# Fitting a minibinder to the strands of a PepSY-like domain

The surface covered by this binder consists mainly of beta strands, with aromatic and aliphatic side chains lying alongside charged residues and loops. It belongs to a beta-lactamase-inhibitor-like PepSY-like domain-containing protein from Bacteroidota. The structures and effects described here are all computed, and none is confirmed by experiment.

Target sequence: MAAILISGACTRANGQNRTKEAPEKVAIYLRSIEIKKEKHLLMFDSNGNFATDSLKTIIRAGGSVFWELDPSSGIKKIERIYPSRARKIFTEDAKKQVFGKGFKLKVPDNIPENTEEEYIIEYIDQDNLNVKIDPYIRIED

Starting binder, 67 residues: MSVTLSEEDGKLYATLVKDGKVTRVKLEEDQYEILKILAKQYYNDKDEFAGRHILAMVEHLASKQKQ

The two are predicted to dock like this:
């Protein structure tokens, strides 16, 4: 059975840098954008990785992941950052930081290498819409 | 750092100048639109995180288009 291929794949500005060692700390910077009347979450991390909506962030077991809003983010607040299905890397939801609008997740020490988890960033944009985006975290050593 | 977006013969480009080095990359339409938004925020709002994102995108594309 031949599959019908519809040309129309939208080229996203995604880029994944490969490092030899996963970091102990990574910050993920968020900004809301609109392209062709569709709202998207533009994501960039402190390892130099970037994606629209689907960033895969690399972190070491026992490391810390931070989510921060860029100064011109177009995001009023982050509501919740939590796992999509099971709690593999997210043994609990990410916690809102005491100061600012950022969130933090402490990754447990005992998560196996190559564990990957889809999670949800839920946020309120400048139009007061609740938006959910499902990026990824991956454990590497 | 400076970044300039251009269209030449129906093709889209970004030209980045940093530390005396000029980097030019060809862009797909979505990349161009994202860089246009980031450049506006970088220049108008002095958003240095937008600048870091621009740099990452251009250098990544340059590495993919080079040799």
């Amino acid at each position: 059975m031949a599959a019908i291929l519809i040309s129309g794949a939208c080229t996203r500005a995604n880029g994944q840098n490969r490092t030899k060692e996963a970091p102990e700390k990574v910050a993920i910077y968020l900004r809301s954008i609109e392209i062709k009347k569709e709202k998207h979450l533009l994501m960039f991390d402190s390892n130099g990785n970037f994606a629209t909506d689907s960033l895969k962030t690399i972190i070491r077991a026992g490391g810390s992941v931070f989510w921060e809003l860029d100064p011109s983010s177009g995001i009023k607040k982050i509501e919740r950052i939590y796992p999509s299905r099971a709690r593999k890397i997210f043994t609990e939801d990410a916690k809102k930081q005491v100061f600012g609008k950022g969130f933090k997740l402490k990754v447990p020490d005992n998560i196996p290498e190559n564990t990957e988890e889809e999670y949800i960033i839920e946020y309120i944009d400048q139009d007061n819409l609740n938006v959910k985006i499902d990026p990824y975290i991956r454990i590497e050593d | 750092m400076s970044v300039t977006l251009s269209e030449e013969d129906g093709k889209l480009y970004a030209t980045l100048v940093k530390d005396g080095k000029v980097t030019r990359v060809k862009l797909e339409e979505d990349q161009y639109e994202i860089l246009k938004i980031l450049a506006k925020q970088y220049y108008n709002d002095k958003d240095e995180f937008a600048g870091r994102h621009i740099l990452a995108m251009v250098e990544h594309l340059a590495s993919k288009q080079k040799q």

Helix 1 of the binder lies against target R31, I33, I35 and L42. Helix 2 covers target Y29, L42, F44 and F50, and D47 in the connecting loop forms a salt bridge with target R31. Each mutant is made from the best binder so far, called the baseline, and compared with it. Numbered positions always belong to the binder.

## Helix 2 over target F44 and F50

If we introduce E to K at position 29 and M to I at position 57, we see much looser predicted binding. Binder E29 only grazes target K36, and the lysine finds no lasting partner. Isoleucine still meets target F50, but the binder shifts, and its L38 and Q41 stop packing against target R31. Either the charge reversal or the beta-branched side chain could be responsible.

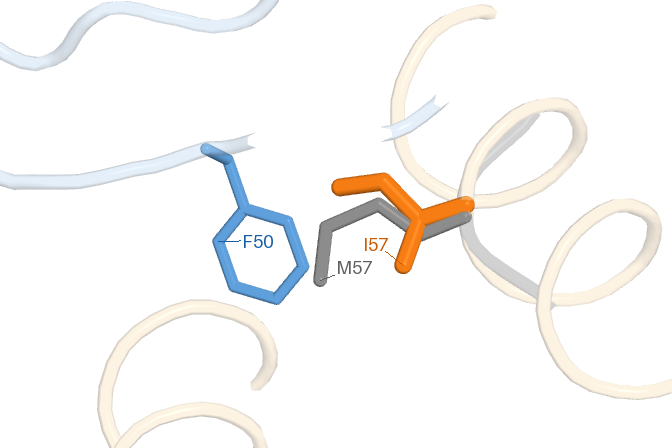
M to I at position 57 beside target F50, with the old side chain gray, the new one orange and the target blue. Only one of the repeated predictions is pictured each time, with dashes for its possible hydrogen bonds; the text follows the consensus of the predictions, so the two can differ.

Relative to the baseline, A to K at position 50 with H to F at position 60 makes the predicted interaction much weaker. The alanine sits at the edge of target R31, and the histidine rests on target G15 and F50. The mutant cannot be placed reliably, so its contacts are unknown. Repulsion between lysine and arginine is plausible, though phenylalanine may also contribute.

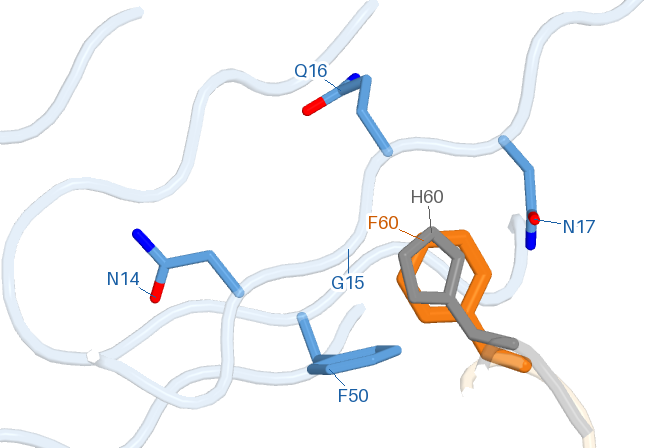
H to F at position 60, with target F50 and N14 through N17.

Given H to F at position 53, we would expect improved binding. Both rings lie against target L42, F44 and F50, but phenylalanine has no polar nitrogens to bury and probably suits this hydrophobic patch better. Nearby, binder F49 gains contact with target L30, R31 and L42, although helix 1 gives up some packing. This mutant becomes the baseline.

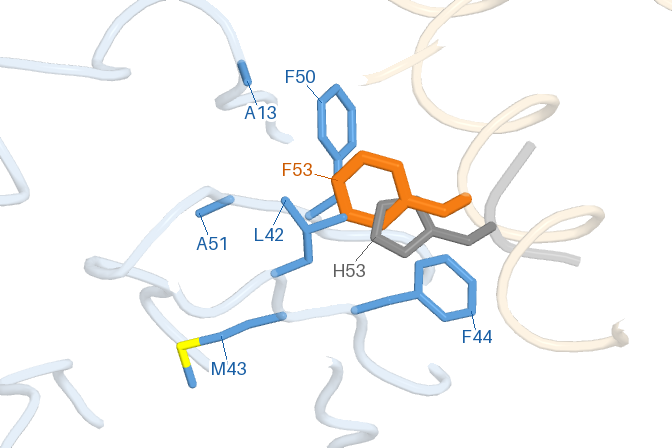
H to F at position 53, with target residues including L42, F44 and F50.

## Helix 1 along target L42 and I35

It would seem that L to K at position 38 leaves predicted affinity far lower. The leucine rests against target L42, whereas the lysine mutant has no dependable bound arrangement. Putting a charge into this nonpolar contact probably carries a desolvation cost that nothing repays.

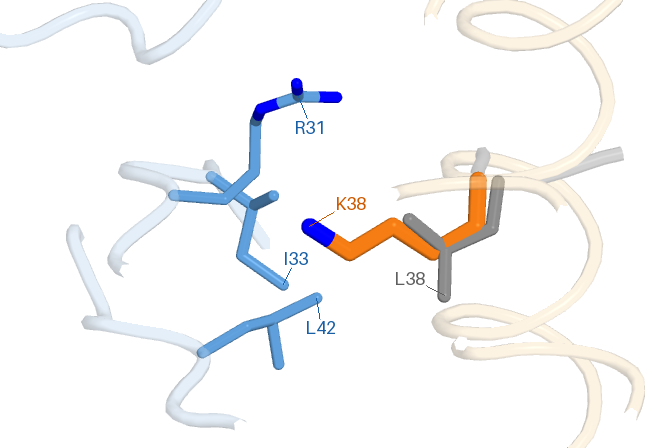
L to K at position 38, with target R31, I33 and L42.

If we introduce D to W at position 30, computed binding holds about steady. The aspartate only brushes target C10, T11 and R12, while tryptophan reaches target I35 and H40. Extra packing at this end of the helix brings no evident gain, and the baseline keeps its aspartate.

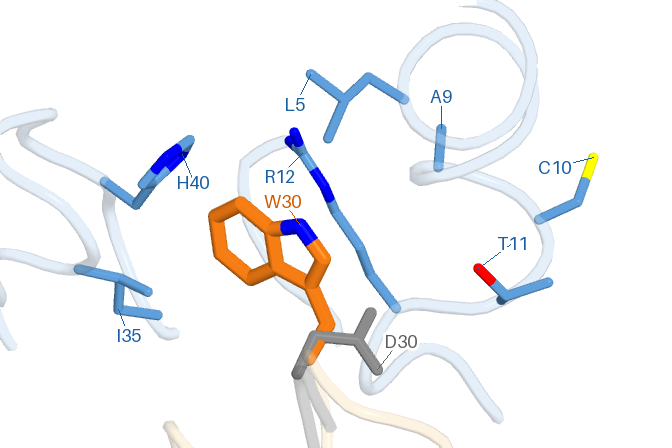
D to W at position 30, with target residues including C10, T11, R12, I35 and H40.

## The start of helix 2, near target Y29 and R31

Compared with the baseline, A to M at position 50 with F to Y at position 53 makes the modelled interaction much weaker. Methionine packs against target R31, which alanine hardly reaches. Tyrosine leaves target L42, F44 and F50 for target Y29, and the binder sits in a different orientation. Added bulk at position 50 or a hydroxyl that is costly to bury could each displace it.

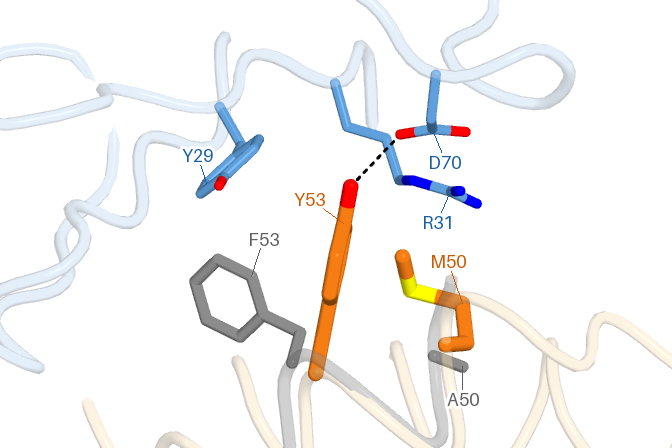
F to Y at position 53 and A to M at position 50, with target Y29, R31 and D70.

Given F to L at position 49, binding is expected to be essentially unaltered. Leucine keeps the contacts with target Y29 and F44, loses target L30, R31 and L42, and adds target D70. Binder F53 now reaches target Y29 and L30, perhaps compensating for the missing ring. The replacement is not carried forward.

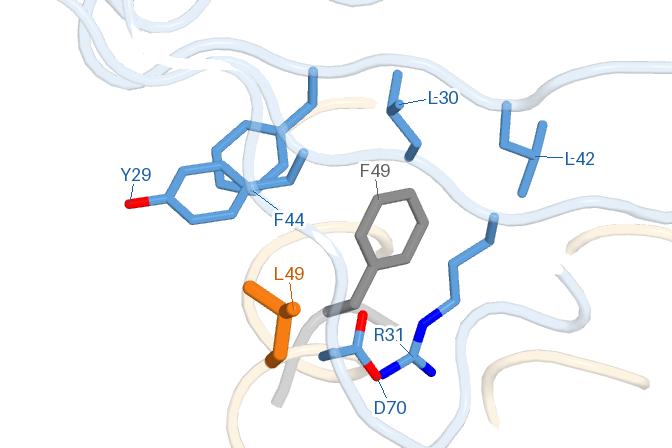
F to L at position 49, with target Y29, L30, R31, L42, F44 and D70.

It appears that E to K at position 33 with A to Y at position 50 leaves computed affinity much lower. The original residues only skim target I35 and R31, respectively. Lysine now brings its positive charge near target K36, and tyrosine presses on target R31, I33 and L42. The binder shifts, and its Q41 loses a hydrogen bond to target R31. Repulsion, crowding or both may explain the decline.

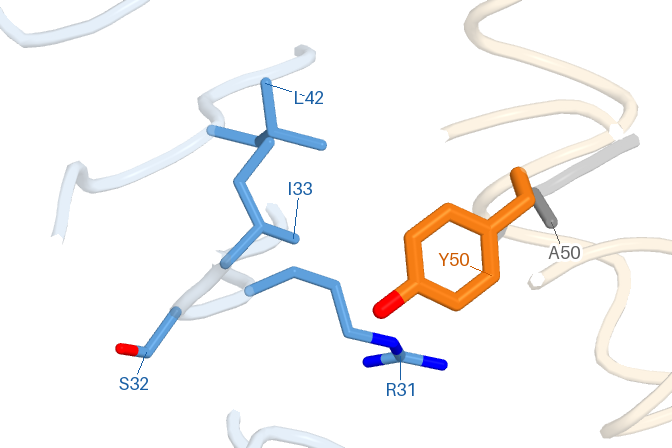
A to Y at position 50, with target R31, S32, I33 and L42.

If we introduce I to V at position 37 and F to M at position 49, the prediction is tighter binding. Valine packs against target I33 and I35, which isoleucine scarcely meets in the baseline. Methionine, like leucine before it, contacts target Y29, F44 and D70. The binder shifts, suggesting that smaller side chains let it settle more comfortably, but neither replacement can take the credit alone. Both enter the baseline.

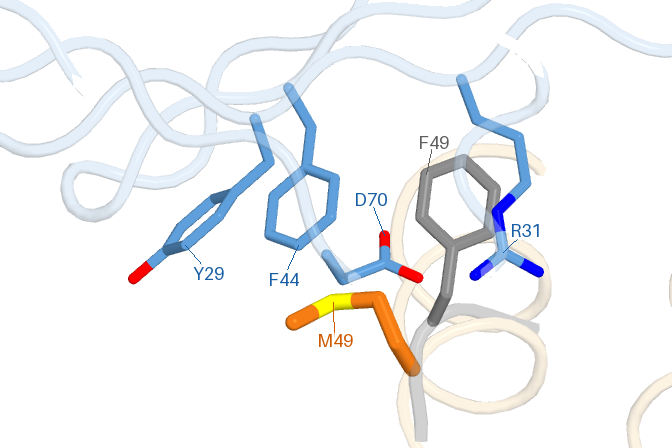
F to M at position 49, with target Y29, R31, F44 and D70.

## The C-terminal ends of the helices

Relative to this baseline, H to Y at position 60 with S to R at position 63 makes the predicted interaction stronger. Tyrosine takes over the histidine's contact with target F50. Where serine has no lasting partner, the longer arginine donates a hydrogen bond to the backbone of target G48. The new bond, the larger ring or the accompanying shift of the binder may account for the gain. Both replacements are carried forward.

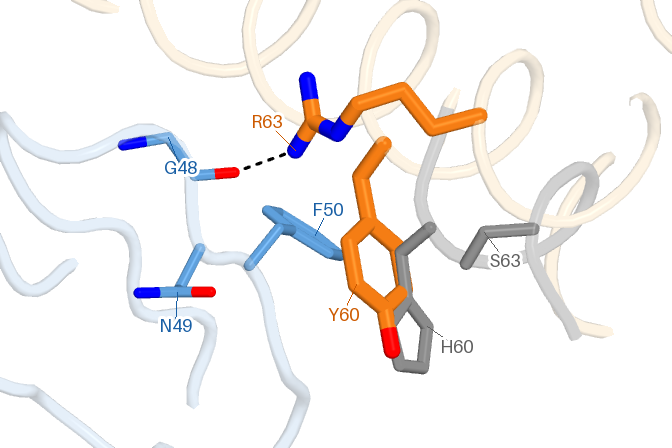
H to Y at position 60 and S to R at position 63, with target G48, N49 and F50.

Given Q to Y at position 41, we would expect little change in binding. Glutamine hydrogen-bonds to target R31, which tyrosine merely grazes. Elsewhere, binder E29 gains a salt bridge with target K36, possibly offsetting the loss. The baseline retains glutamine.

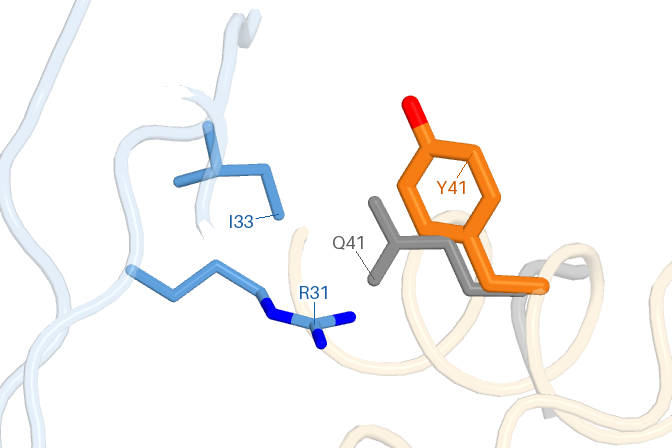
Q to Y at position 41, with target R31 and I33.

## The middle of helix 2, over target Y29 and F44

It would seem that V to W at position 37 with F to W at position 53 leaves predicted affinity lower. Position 37 extends its reach from target I33 to E34 and I35. Position 53, which by now covers target Y29, L30, R31, L42, M43 and F44, adds target F50. However, binder M49 loses target Y29 and R31, so the larger rings may gain their contacts at a neighbour's expense.

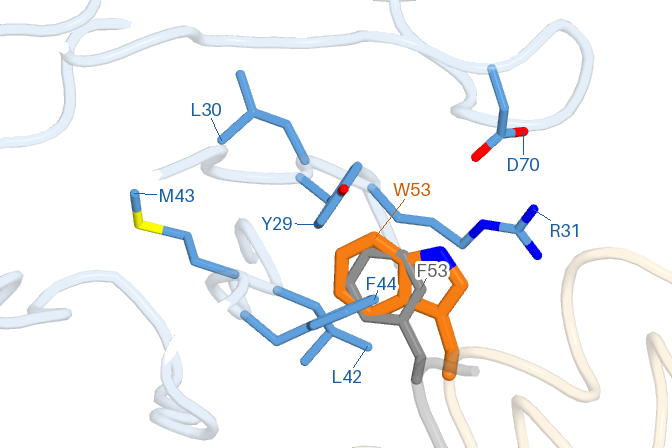
F to W at position 53, with target Y29 through R31, L42 through F44, and D70.

If we introduce F to A at position 53, we see much looser modelled binding. Of the broad patch under the phenylalanine, alanine reaches only target F44, and the binder shifts. This single replacement isolates the importance of the ring, which probably fills space that a methyl group cannot.

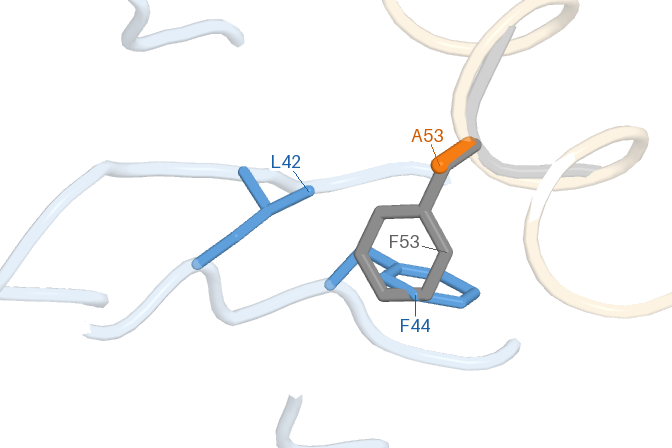
F to A at position 53, with target L42 and F44.

Against the baseline, F to R at position 53 with M to F at position 57 makes the computed interaction far weaker. Arginine keeps target Y29 and F44 and forms a salt bridge with target D70, but abandons the rest of the patch. Position 57 keeps target F50 and adds target A13 as the binder shifts. The salt bridge seems a poor trade for nonpolar packing, although the second replacement may share the blame.

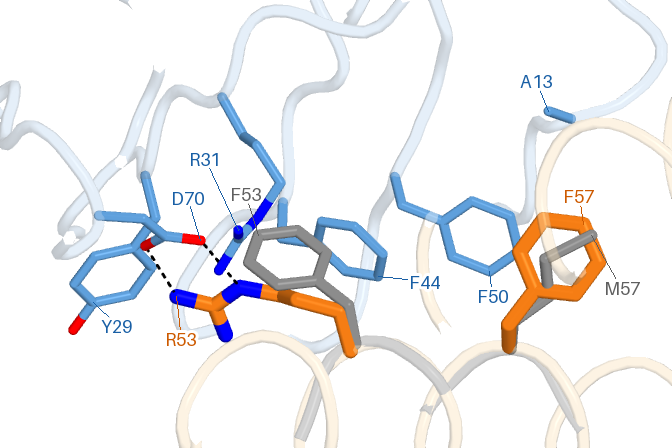
F to R at position 53 and M to F at position 57, with target A13, Y29, R31, F44, F50 and D70.

Given R to A at position 52, binding is expected to diminish. Arginine lies against target Y29 and F44, while alanine only brushes target C10. The binder shifts, and helix 1 loses some contact with target I33 and I35. Arginine's long chain and flat, charged tip both pair well with aromatic rings, which probably explains its value here.

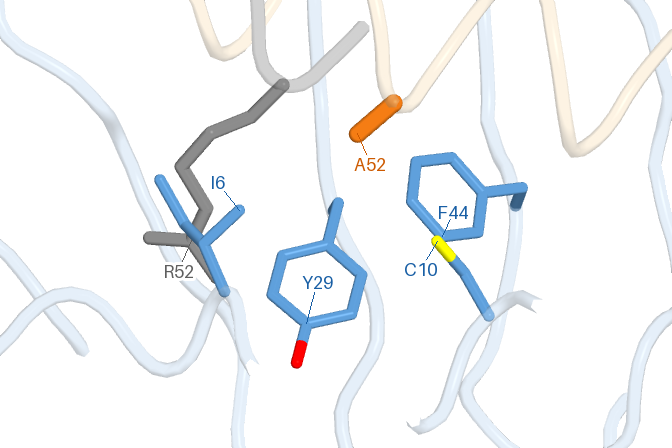
R to A at position 52, with target I6, C10, Y29 and F44.

## Packing across both helices

It appears that L to V at position 38 with M to V at position 57 leaves predicted affinity much lower. The original side chains reach target L42 and F50, respectively, but the mutant's placement is too uncertain to assign contacts. Valine is shorter than either and less favorable in a helix, so either site could suffer.

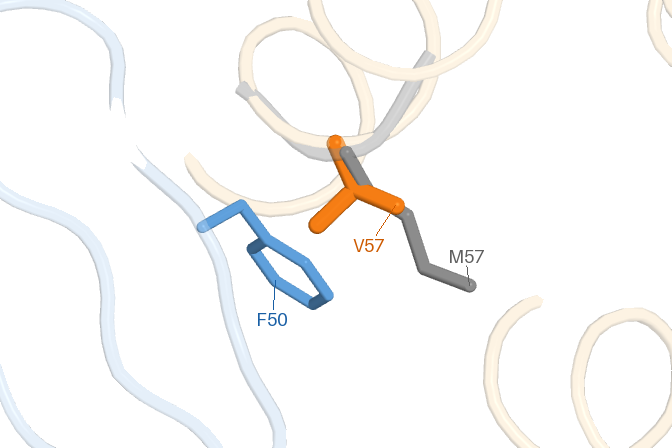
M to V at position 57, with target F50.

If we introduce V to M at position 37 and A to L at position 50, the prediction is much looser binding. Position 37 moves from target I33 to I35, leucine packs against target R31 where alanine only skims it, and the binder adopts a different orientation. Crowding at position 50 would fit the earlier mutants there, though the methionine cannot be ruled out. The baseline stands.

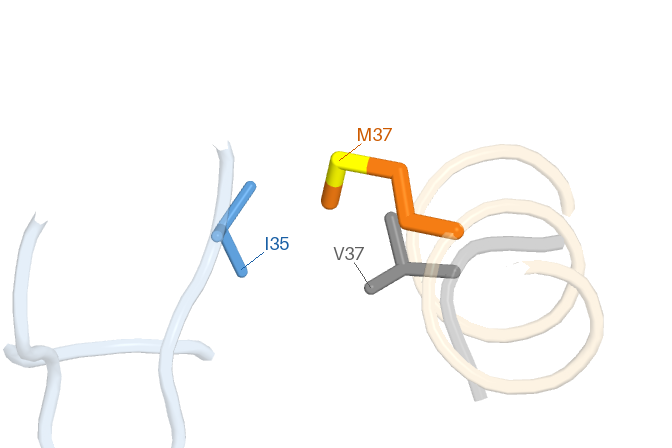
V to M at position 37, with target I35.

## What this surface asks of a binder

The best design carries I to V at position 37, F to M at position 49, H to F at position 53, H to Y at position 60 and S to R at position 63. It is predicted to bind far better than the starting binder, with a confidently modelled interface.

Final sequence: MSVTLSEEDGKLYATLVKDGKVTRVKLEEDQYEILKVLAKQYYNDKDEMAGRFILAMVEYLARKQKQ

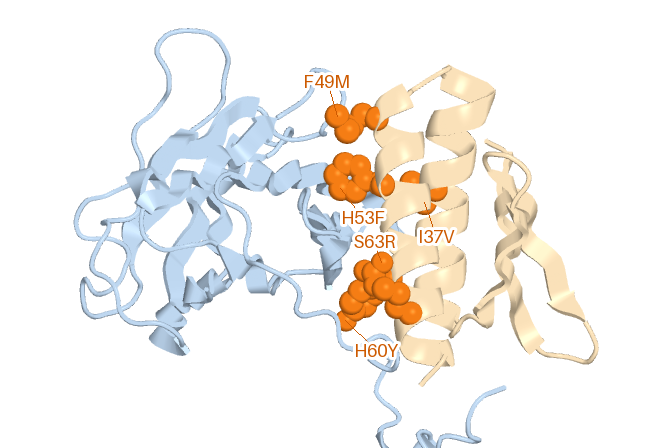
The final complex, with the target pale blue, the binder pale orange and the side chains that differ from the start as orange spheres.

The predictions favor a hydrophobic core, with phenylalanine at position 53 spanning the strands around target Y29 and F44, and leucine at position 38 against target L42. They also favor arginine over alanine at position 52, beside those two target rings. Single replacements support all three choices.

Around this core, they favor valine at position 37 together with methionine at position 49, where an aromatic ring appears dispensable. At the end of helix 2, they favor tyrosine at position 60 over target F50, paired with an arginine at position 63 that reaches the target backbone. Binder I34, A56 and the salt-bridging D47 also contact the target but remain untested. Large aromatics at positions 30 and 41 are tolerated without predicted benefit.

The predictions argue against lysine at position 38 and against removing the ring at position 53. On evidence from paired replacements only, they also discourage tyrosine, tryptophan or arginine at position 53, lysines near target K36, exchanging the methionine at position 57, and enlarging the alanine at position 50, next to target R31.